Designing a minibinder against a Mesorhizobium phosphohydrolase-associated domain

A phenylalanine projecting from a helix was the most distinctive residue of this site on the phosphohydrolase-associated domain-containing protein from an unclassified Mesorhizobium. Around it lay aliphatic side chains, with a loop at one end of the site and a patch of glutamates and lysine at the other. All structures and outcomes here are model predictions, and experiments might show something different.

Target sequence: MPMGRLTKGVFNPDEIEVLSRVFAATSAANETEEQKEHRASRIIANYMAGITDERELIELSRKPLGR

Starting 81-residue minibinder: SKEELEKIKEKLKKAIKETKDEKDREDYKRILKIVEELIKEINSPEGKRKAKERFIRFMKDIRTPNTEIYIILIEILAALQ

A model of the two together, with the target as the first chain:
């Protein structure tokens, strides 16, 4: 039940705003809805792992191959 | 963007039909209702700004989000950027 670990986090509105800005800044062309869900889940997972700075989260999302 | 909110609206309709948790279904229904209203409001920069403020206030009422609901909230707020 690995997905159950993500359902118990409580983010306040300020945290959701940070996560949404990261999601918007890391958007890719021609993403399917499933790909969008996976990207959002990854951003959430990084945030829960302690990477809470908006700029760092964006940089992590933009460096899959060192770009 | 208005197109992204339309896609989210369809995703919410599917979630309402498929979820087995009545509390989650009620959350999805509340979110769907506000998305339908936001779509009508985002036709100008001022409307978009007001829609974002309204959605932020709405999020304070979501009490038991699961990961799927969090993803949807993130997507909606990003579409209002």
């Amino acid at each position: 039940m690995p997905m159950g670990r993500l359902t118990k986090g409580v983010f306040n509105p300020d945290e959701i705003e940070v996560l949404s800005r990261v999601f918007a800044a890391t958007s890719a062309a021609n993403e399917t809805e499933e790909q969008k869900e996976h990207r959002a889940s990854r951003i959430i997972a990084n945030y829960m792992a302690g990477i809470t700075d908006e700029r760092e989260l964006i940089e992590l999302s933009r460096k899959p191959l060192g770009r | 963007s208005k197109e992204e909110l339309e896609k989210i609206k369809e995703k919410l309709k599917k979630a309402i039909k498929e979820t087995k948790d009545e509390k989650d279904r009620e959350d999805y229904k509340r979110i769907l209702k506000i998305v339908e209203e936001l779509i009508k409001e985002i036709n100008s920069p001022e409307g978009k700004r007001k829609a974002k403020e309204r959605f932020i206030r709405f999020m304070k009422d979501i009490r038991t989000p699961n990961t799927e609901i969090y993803i949807i909230l993130i997507e909606i707020l990003a579409a209002l950027q």

In the starting model, the binder's fourth helix lay across target Ile16, Leu19, Ser20, Phe23 and Ile44. Its third helix reached target Pro13 and Ile16, and its first faced target Glu33 and Lys36. A script chose the mutations, always in the binder, and each trial was built on and compared with the best design so far, the current lead.

1. Lys11Arg and Thr67Leu came first. Lys11 had formed a salt bridge with target Glu33, and Thr67 had hydrogen-bonded to the backbone of target Thr7. The modelled interface improved, and the pair became the current lead. Arg11 paired with target Glu37 instead, while Leu67 gave up the hydrogen bond and packed against target Ile44. Either the relocated salt bridge or the added hydrophobic contact could have been responsible.

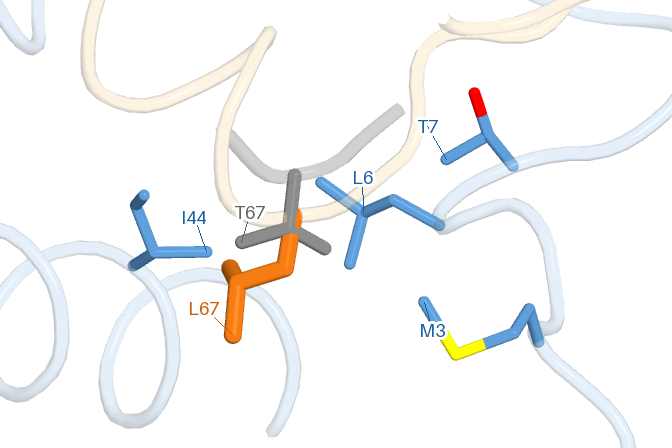
Thr67Leu near target Leu6, Thr7 and Ile44, with the old side chain gray, the new one orange and target residues blue. The close-ups each come from a single predicted structure, whose polar contacts are dashed; the description keeps to bonds found in a majority of the models.

2. Lys23Asp changed a residue with no lasting target contact, and Lys60Met one that only grazed target Pro13. The combination was computed to be unfavorable and was dropped. Met60 settled against Pro13, but binder Met59 lost its contact there, so the proline may simply have swapped partners. Asp23 remained off the interface, although its reversed charge could have affected the binder's own helix.

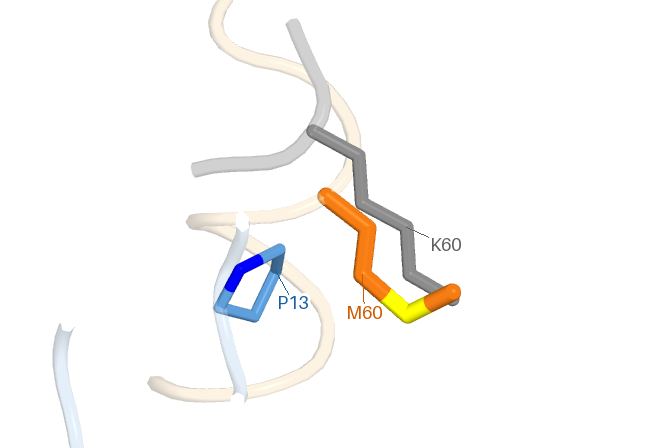
Lys60Met beside target Pro13.

3. Ile56Leu was paired with Ile62Trp. Ile56 had rested against target Glu17, and Ile62, in a loop, had brushed target Phe11. Predicted binding was essentially unchanged, so the current lead stayed. Leu56 kept the Glu17 contact, Trp62 found no steady partner, and binder Met59 slipped off target Pro13. The large indole apparently offered little when it did not reach the target.

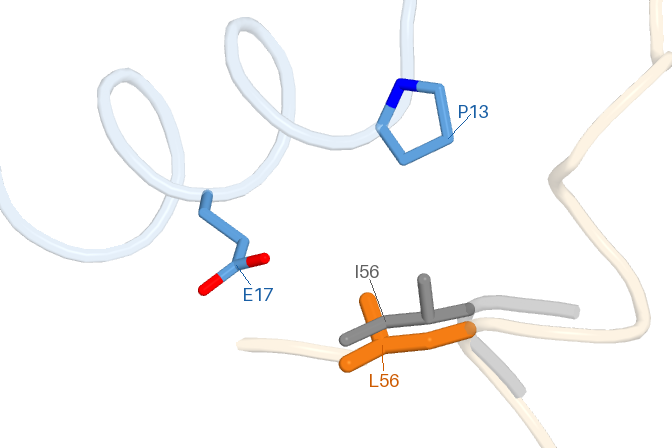
Ile56Leu with target Pro13 and Glu17.

4. Asn66Phe and Ala78Phe introduced aromatic rings. Asn66 had made no regular target contact, whereas Ala78 had sat against target Ser20. The modelled interface deteriorated sharply, and the pair was discarded. The variant could not be placed reliably, leaving no new contacts to read. A ring probably could not fit where alanine's methyl group met the target helix, though Phe66 may also have contributed.

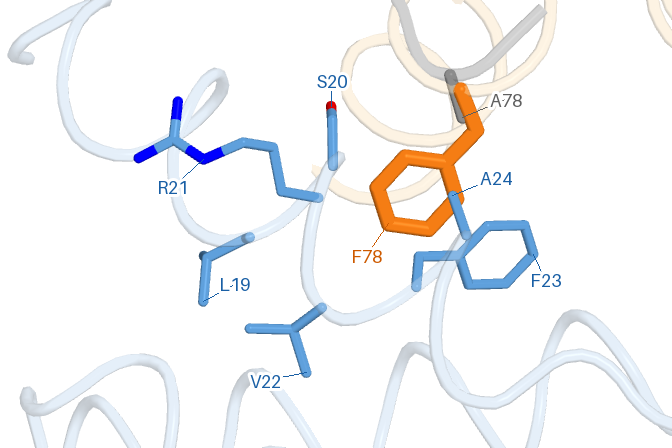
Ala78Phe, overlaid on the earlier design's pose, near target Ser20, Phe23 and Ala24.

5. Arg11Lys restored the starting residue, alongside Ile74Met. Arg11 had paired with target Glu37, and Ile74 had nestled among target Ile16, Leu19, Ser20, Phe23 and Ile44. These mutations were predicted to weaken binding greatly and were not kept. Lys11 bridged to both Glu33 and Glu37. Met74 reached target Ala40 but lost Ile16 and a backbone hydrogen bond to Ser20. Flexible methionine may have filled this hollow less snugly than branched isoleucine, but the reversion could share the blame.

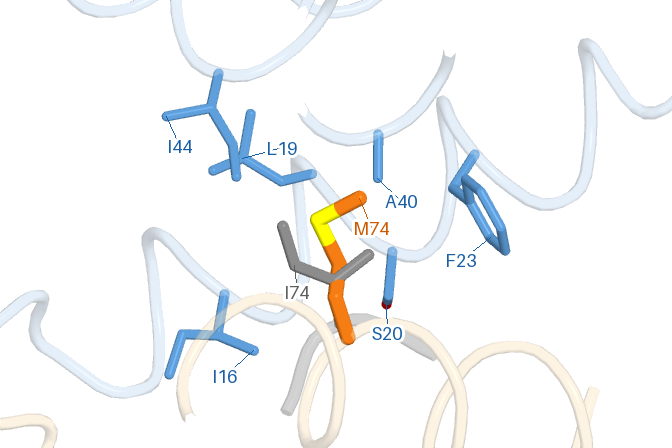
Ile74Met among target Ile16, Leu19, Ser20, Phe23, Ala40 and Ile44.

6. Lys7Glu was tested with Leu73Val. Lys7 had formed a salt bridge with target Glu33 while lying near the like-charged target Lys36, and Leu73 had leaned on target Ile16. The modelled interface deteriorated, leaving the current lead in place. Glu7 bridged to Lys36 instead, but the shorter Val73 hardly reached Ile16, and binder Leu77 lost that contact too. Thinner cover over Ile16 plausibly mattered, as might the lost pairing with Glu33.

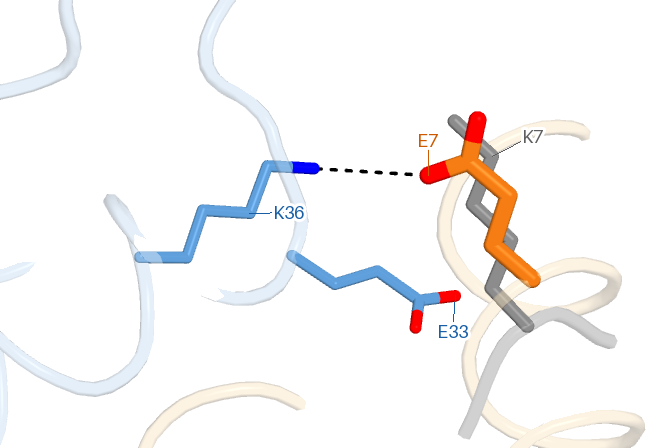
Lys7Glu facing target Glu33 and Lys36.

7. Arg11Gln and Leu77Tyr replaced the partner of target Glu37 and a leucine lying across target Ile16, Glu17 and Ser20. Together they were computed to be unfavorable, and neither was retained. Neutral Gln11 only skimmed Glu33 and Glu37, while Tyr77 touched the same residues as the leucine had. Losing the salt bridge was the most visible explanation, although a poorer fit of the ring could not be excluded.

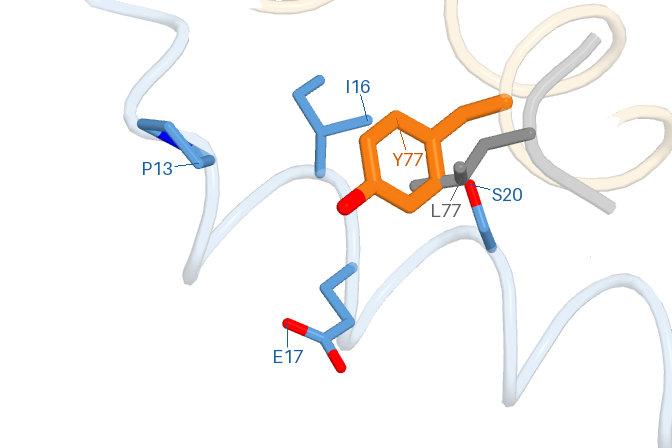
Leu77Tyr beside target Ile16, Glu17 and Ser20.

8. Met59Leu was made alone, at a residue that had packed against target Pro13 and Ile16. It was predicted to strengthen binding and joined the current lead. Leu59 kept both partners, and binder Ala78 gained a backbone hydrogen bond to target Ser20. With fewer rotatable bonds than methionine, leucine may have fitted this small nonpolar patch more steadily and helped the fourth helix settle.

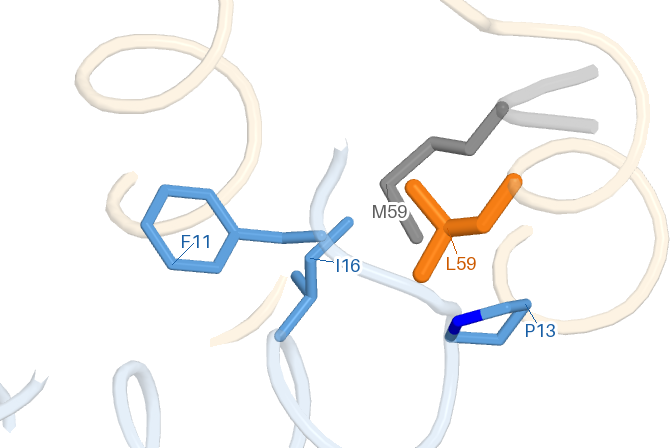
Met59Leu with target Phe11, Pro13 and Ile16.

9. Ile56Val shortened the residue next to target Glu17, and Ile74Tyr enlarged the one enclosed by target Leu19, Ser20, Phe23 and Ile44. The computed effect was strongly unfavorable, and both were abandoned. No dependable binding arrangement emerged. Tyrosine was the likelier cause, since a bulky ring with a polar tip would be hard to bury in that hollow. Both replacements of Ile74 had now accompanied large setbacks, though neither was tested alone.

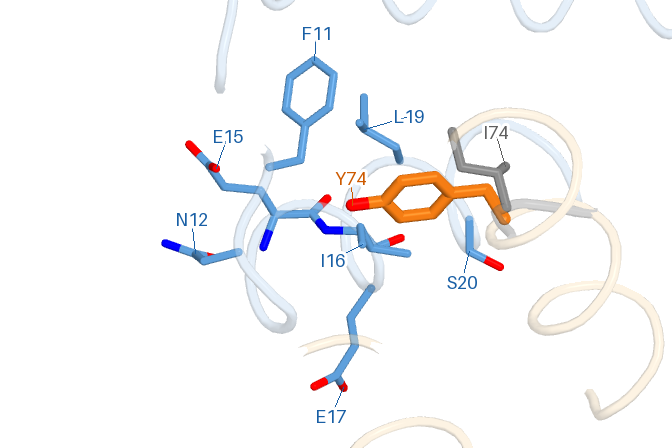
Ile74Tyr, overlaid on the earlier design's pose, near target Ile16, Leu19 and Ser20.

10. Asp21Glu altered a loop residue off the interface, while Tyr70Phe removed the hydroxyl from a ring lying against target Val10, Phe11 and Ile16. The modelled interface deteriorated badly, so the current lead stood. Glu21 found no partner. Phe70 left Val10 and reached target Leu6, Leu19 and Ile44, while binder Leu59 lost target Pro13. Tyr70 had hydrogen-bonded to the target loop's backbone in the starting model, so its hydroxyl may have held the ring in position.

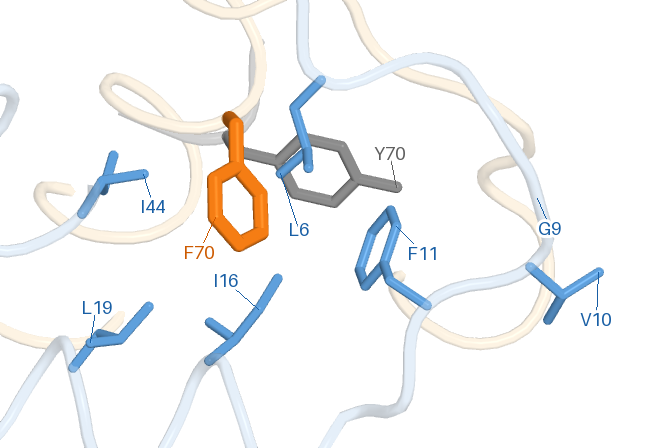
Tyr70Phe among target Leu6, Val10, Phe11, Ile16, Leu19 and Ile44.

11. Pro65Asp came with Glu75Met. Pro65 had lightly touched target Gly9, and Glu75 had lain against target Phe23. This pair was computed to be favorable and was carried into the current lead. Asp65 only brushed target Arg5 and Leu6. Met75 packed against both Phe23 and target Glu37, and binder Ile71 also met Glu37. Removing a negative charge near the target's glutamates while still covering Phe23 probably helped, although the two mutations were not separated.

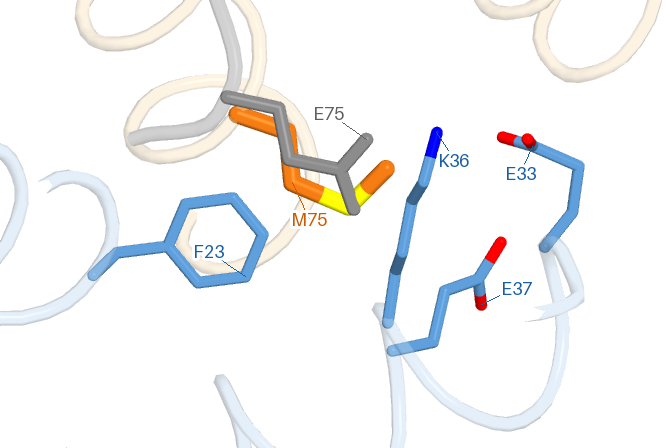
Glu75Met with target Phe23, Glu33, Lys36 and Glu37.

12. Glu68Asn and Tyr70Glu followed. Glu68 had lacked a steady partner, while Tyr70 had packed on target Val10, Phe11 and Ile16 and hydrogen-bonded to the Phe11 backbone. Binding was predicted to weaken severely, and the variant was set aside. Asn68 stayed clear of the target, and Glu70 kept only its packing against Phe11. Taken with the phenylalanine result, this suggested that the site needed both the ring and its hydroxyl.

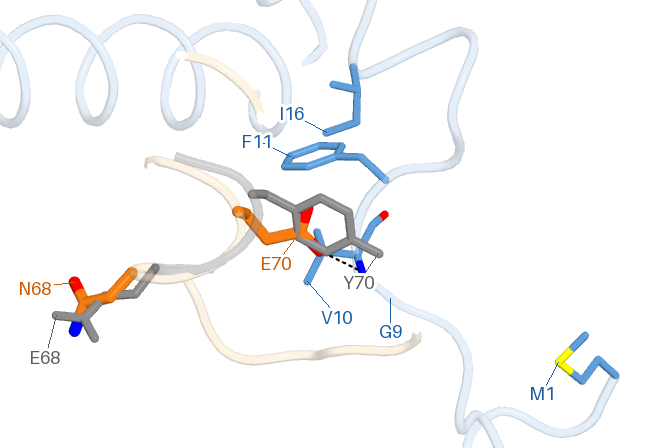
Tyr70Glu and Glu68Asn with target Gly9, Val10, Phe11 and Ile16.

13. Thr19Val changed a loop residue with no consistent target contact, and Leu59Tyr the residue covering target Pro13 and Ile16. The modelled interface deteriorated, and neither mutation went forward. Val19 made no lasting contact. Tyr59 still touched Pro13 and Ile16, but binder Leu77 came off Ile16 as binder Lys60 moved onto Pro13. The larger ring may have disturbed its neighbors on a patch better suited to leucine.

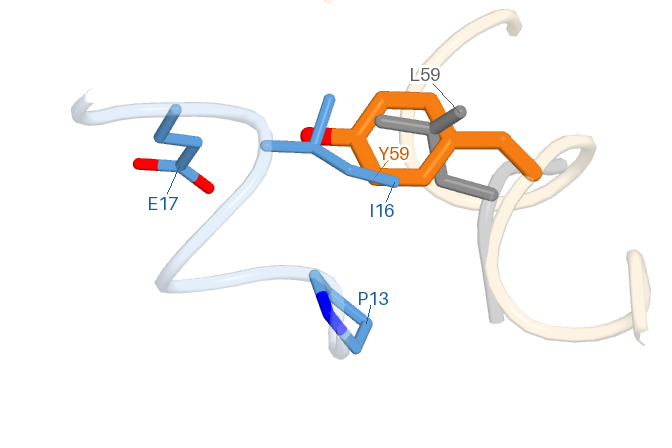
Leu59Tyr beside target Pro13, Ile16 and Glu17.

14. Glu68Val, on its own, replaced a fourth-helix residue that had not engaged the target. Its computed effect was neutral, and the current lead was retained. Val68 did not engage the target either. This tolerance suggested that the large loss in trial 12 had come mainly from changing Tyr70.

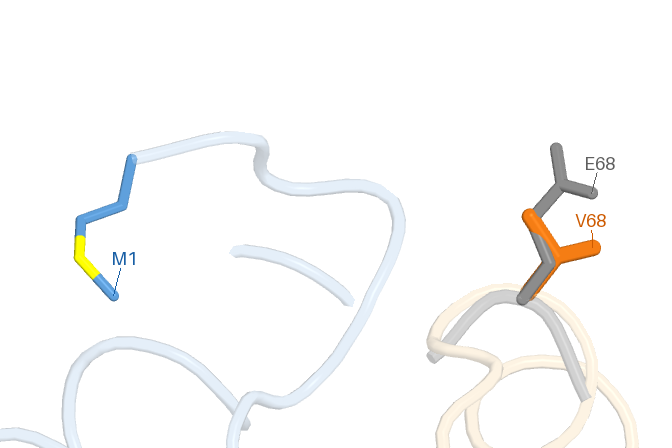
Glu68Val with target Met1.

15. Thr19Ile and Asp24Glu both involved residues without stable target contacts. The modelled interface held about level, and they were not adopted. Neither new side chain found a partner, though binder Leu67 picked up target Met48. Since position 19 accepted a branched hydrophobic residue here, Leu59Tyr looked the likelier source of the decline in trial 13.

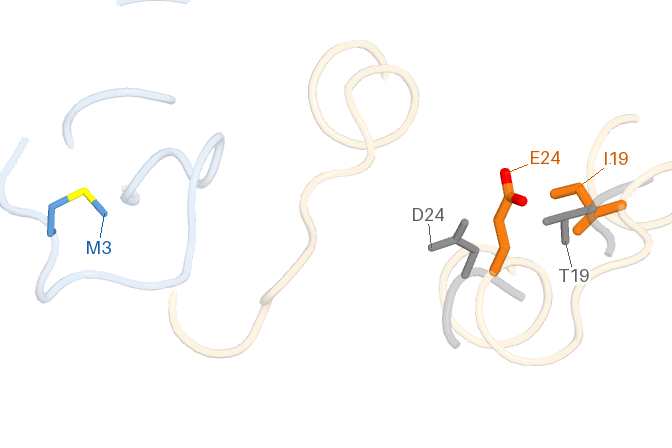
Asp24Glu and Thr19Ile with target Met3.

16. Lys60Ala and Arg63Ser trimmed long, positive side chains that had only grazed target Pro13 and Val10, respectively. Predicted binding hardly moved, so the current lead remained. Ala60 still grazed Pro13, Ser63 hydrogen-bonded to the backbone of target Gly9, and binder Leu67 again reached target Met48. An exposed hydrogen bond may have gained little because water could serve as a partner equally well.

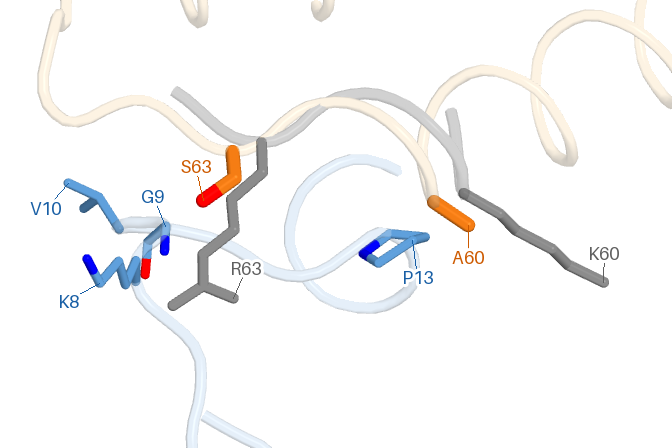
Arg63Ser and Lys60Ala near target Gly9, Val10 and Pro13.

17. Glu4Tyr was a single mutation at a residue that, in the current lead, made only slight contact with target Lys36. It was computed to make no real difference and was left out. Tyr4 packed against Lys36, and binder Lys7 no longer sat near that like charge. Both changes looked helpful, so the contacts did not explain the flat result.

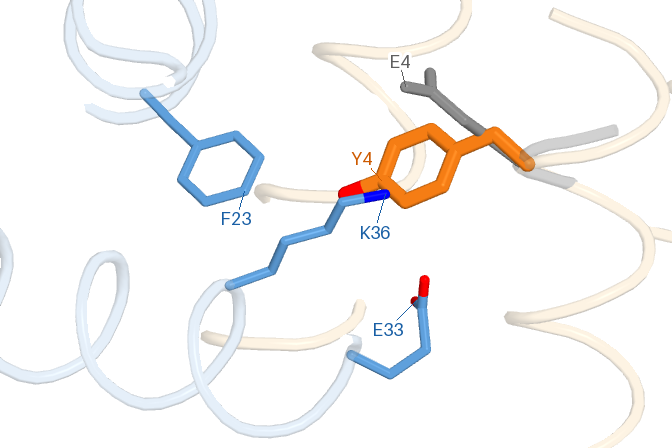
Glu4Tyr with target Phe23, Glu33 and Lys36.

18. Glu68Ser was combined with Met75Arg. Glu68 had no steady partner, and Met75 had packed against target Phe23 and Glu37. The modelled interface neither clearly improved nor deteriorated, and the current lead was kept. Ser68 just touched target Gly4. Arg75 still covered Phe23 and formed salt bridges with target Glu33 and Glu37, but lay close to the positive target Lys36. Attraction may have been offset by repulsion and the cost of shedding water.

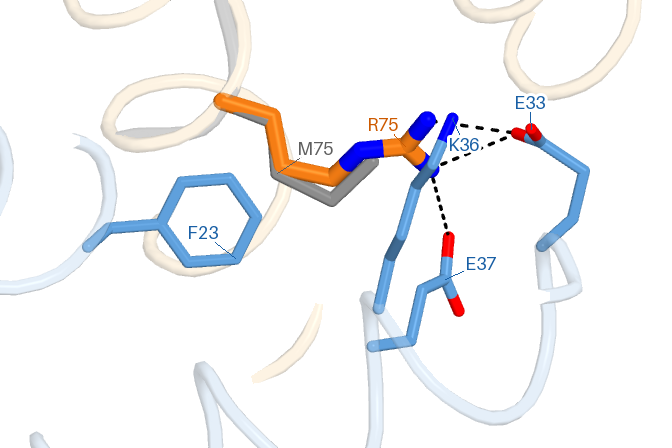
Met75Arg with target Phe23, Glu33, Lys36 and Glu37.

The best design overall came from trial 11 and carried Lys11Arg, Met59Leu, Pro65Asp, Thr67Leu and Glu75Met. Its interface was confidently modelled and was predicted to be far better than the starting one.

Final sequence: SKEELEKIKERLKKAIKETKDEKDREDYKRILKIVEELIKEINSPEGKRKAKERFIRFLKDIRTDNLEIYIILIMILAALQ

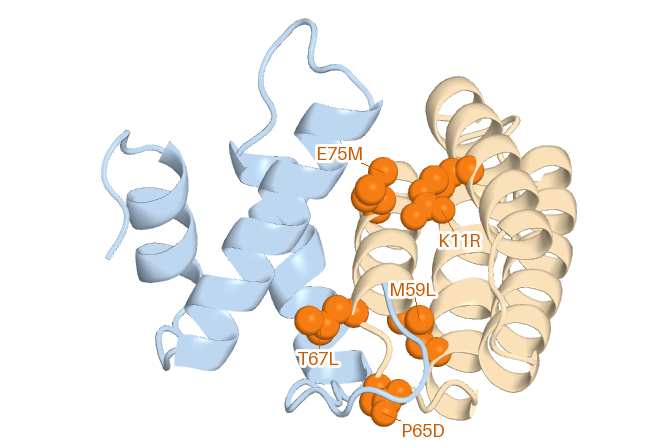
The final complex, with the target pale blue, the binder pale orange and side chains that differ from the start as orange spheres.

For this target, the predictions favored an interface carried by the binder's fourth helix. At its center were a branched isoleucine at 74, set among target Leu19, Ser20, Phe23 and Ile44, and a tyrosine at 70, offering both packing and a hydrogen bond to target Phe11. A small residue at 78 appeared to let the helix approach target Ser20. Leucines at 59, 73 and 77 suited the surface around target Ile16, while Leu67 met target Ile44 and Ile71 met target Glu37, Ala40 and Ser41. Only Met59Leu was shown to improve the model by itself, so the other preferences remained inferences.

Toward the charged end, the predictions favored keeping binder Lys7 and Arg11 opposite target Glu33 and Glu37. Position 75 seemed to suit a long side chain without negative charge over target Phe23, with methionine and arginine faring similarly. Binder positions 4, 19, 24, 62, 63 and 68 tolerated the substitutions seen in the neutral trials but offered no gain. The changes to avoid, on this computed evidence, were aromatic bulk at 59, 74 or 78, methionine at 74, loss of the ring or hydroxyl of Tyr70, and loss of the positive charge at 11.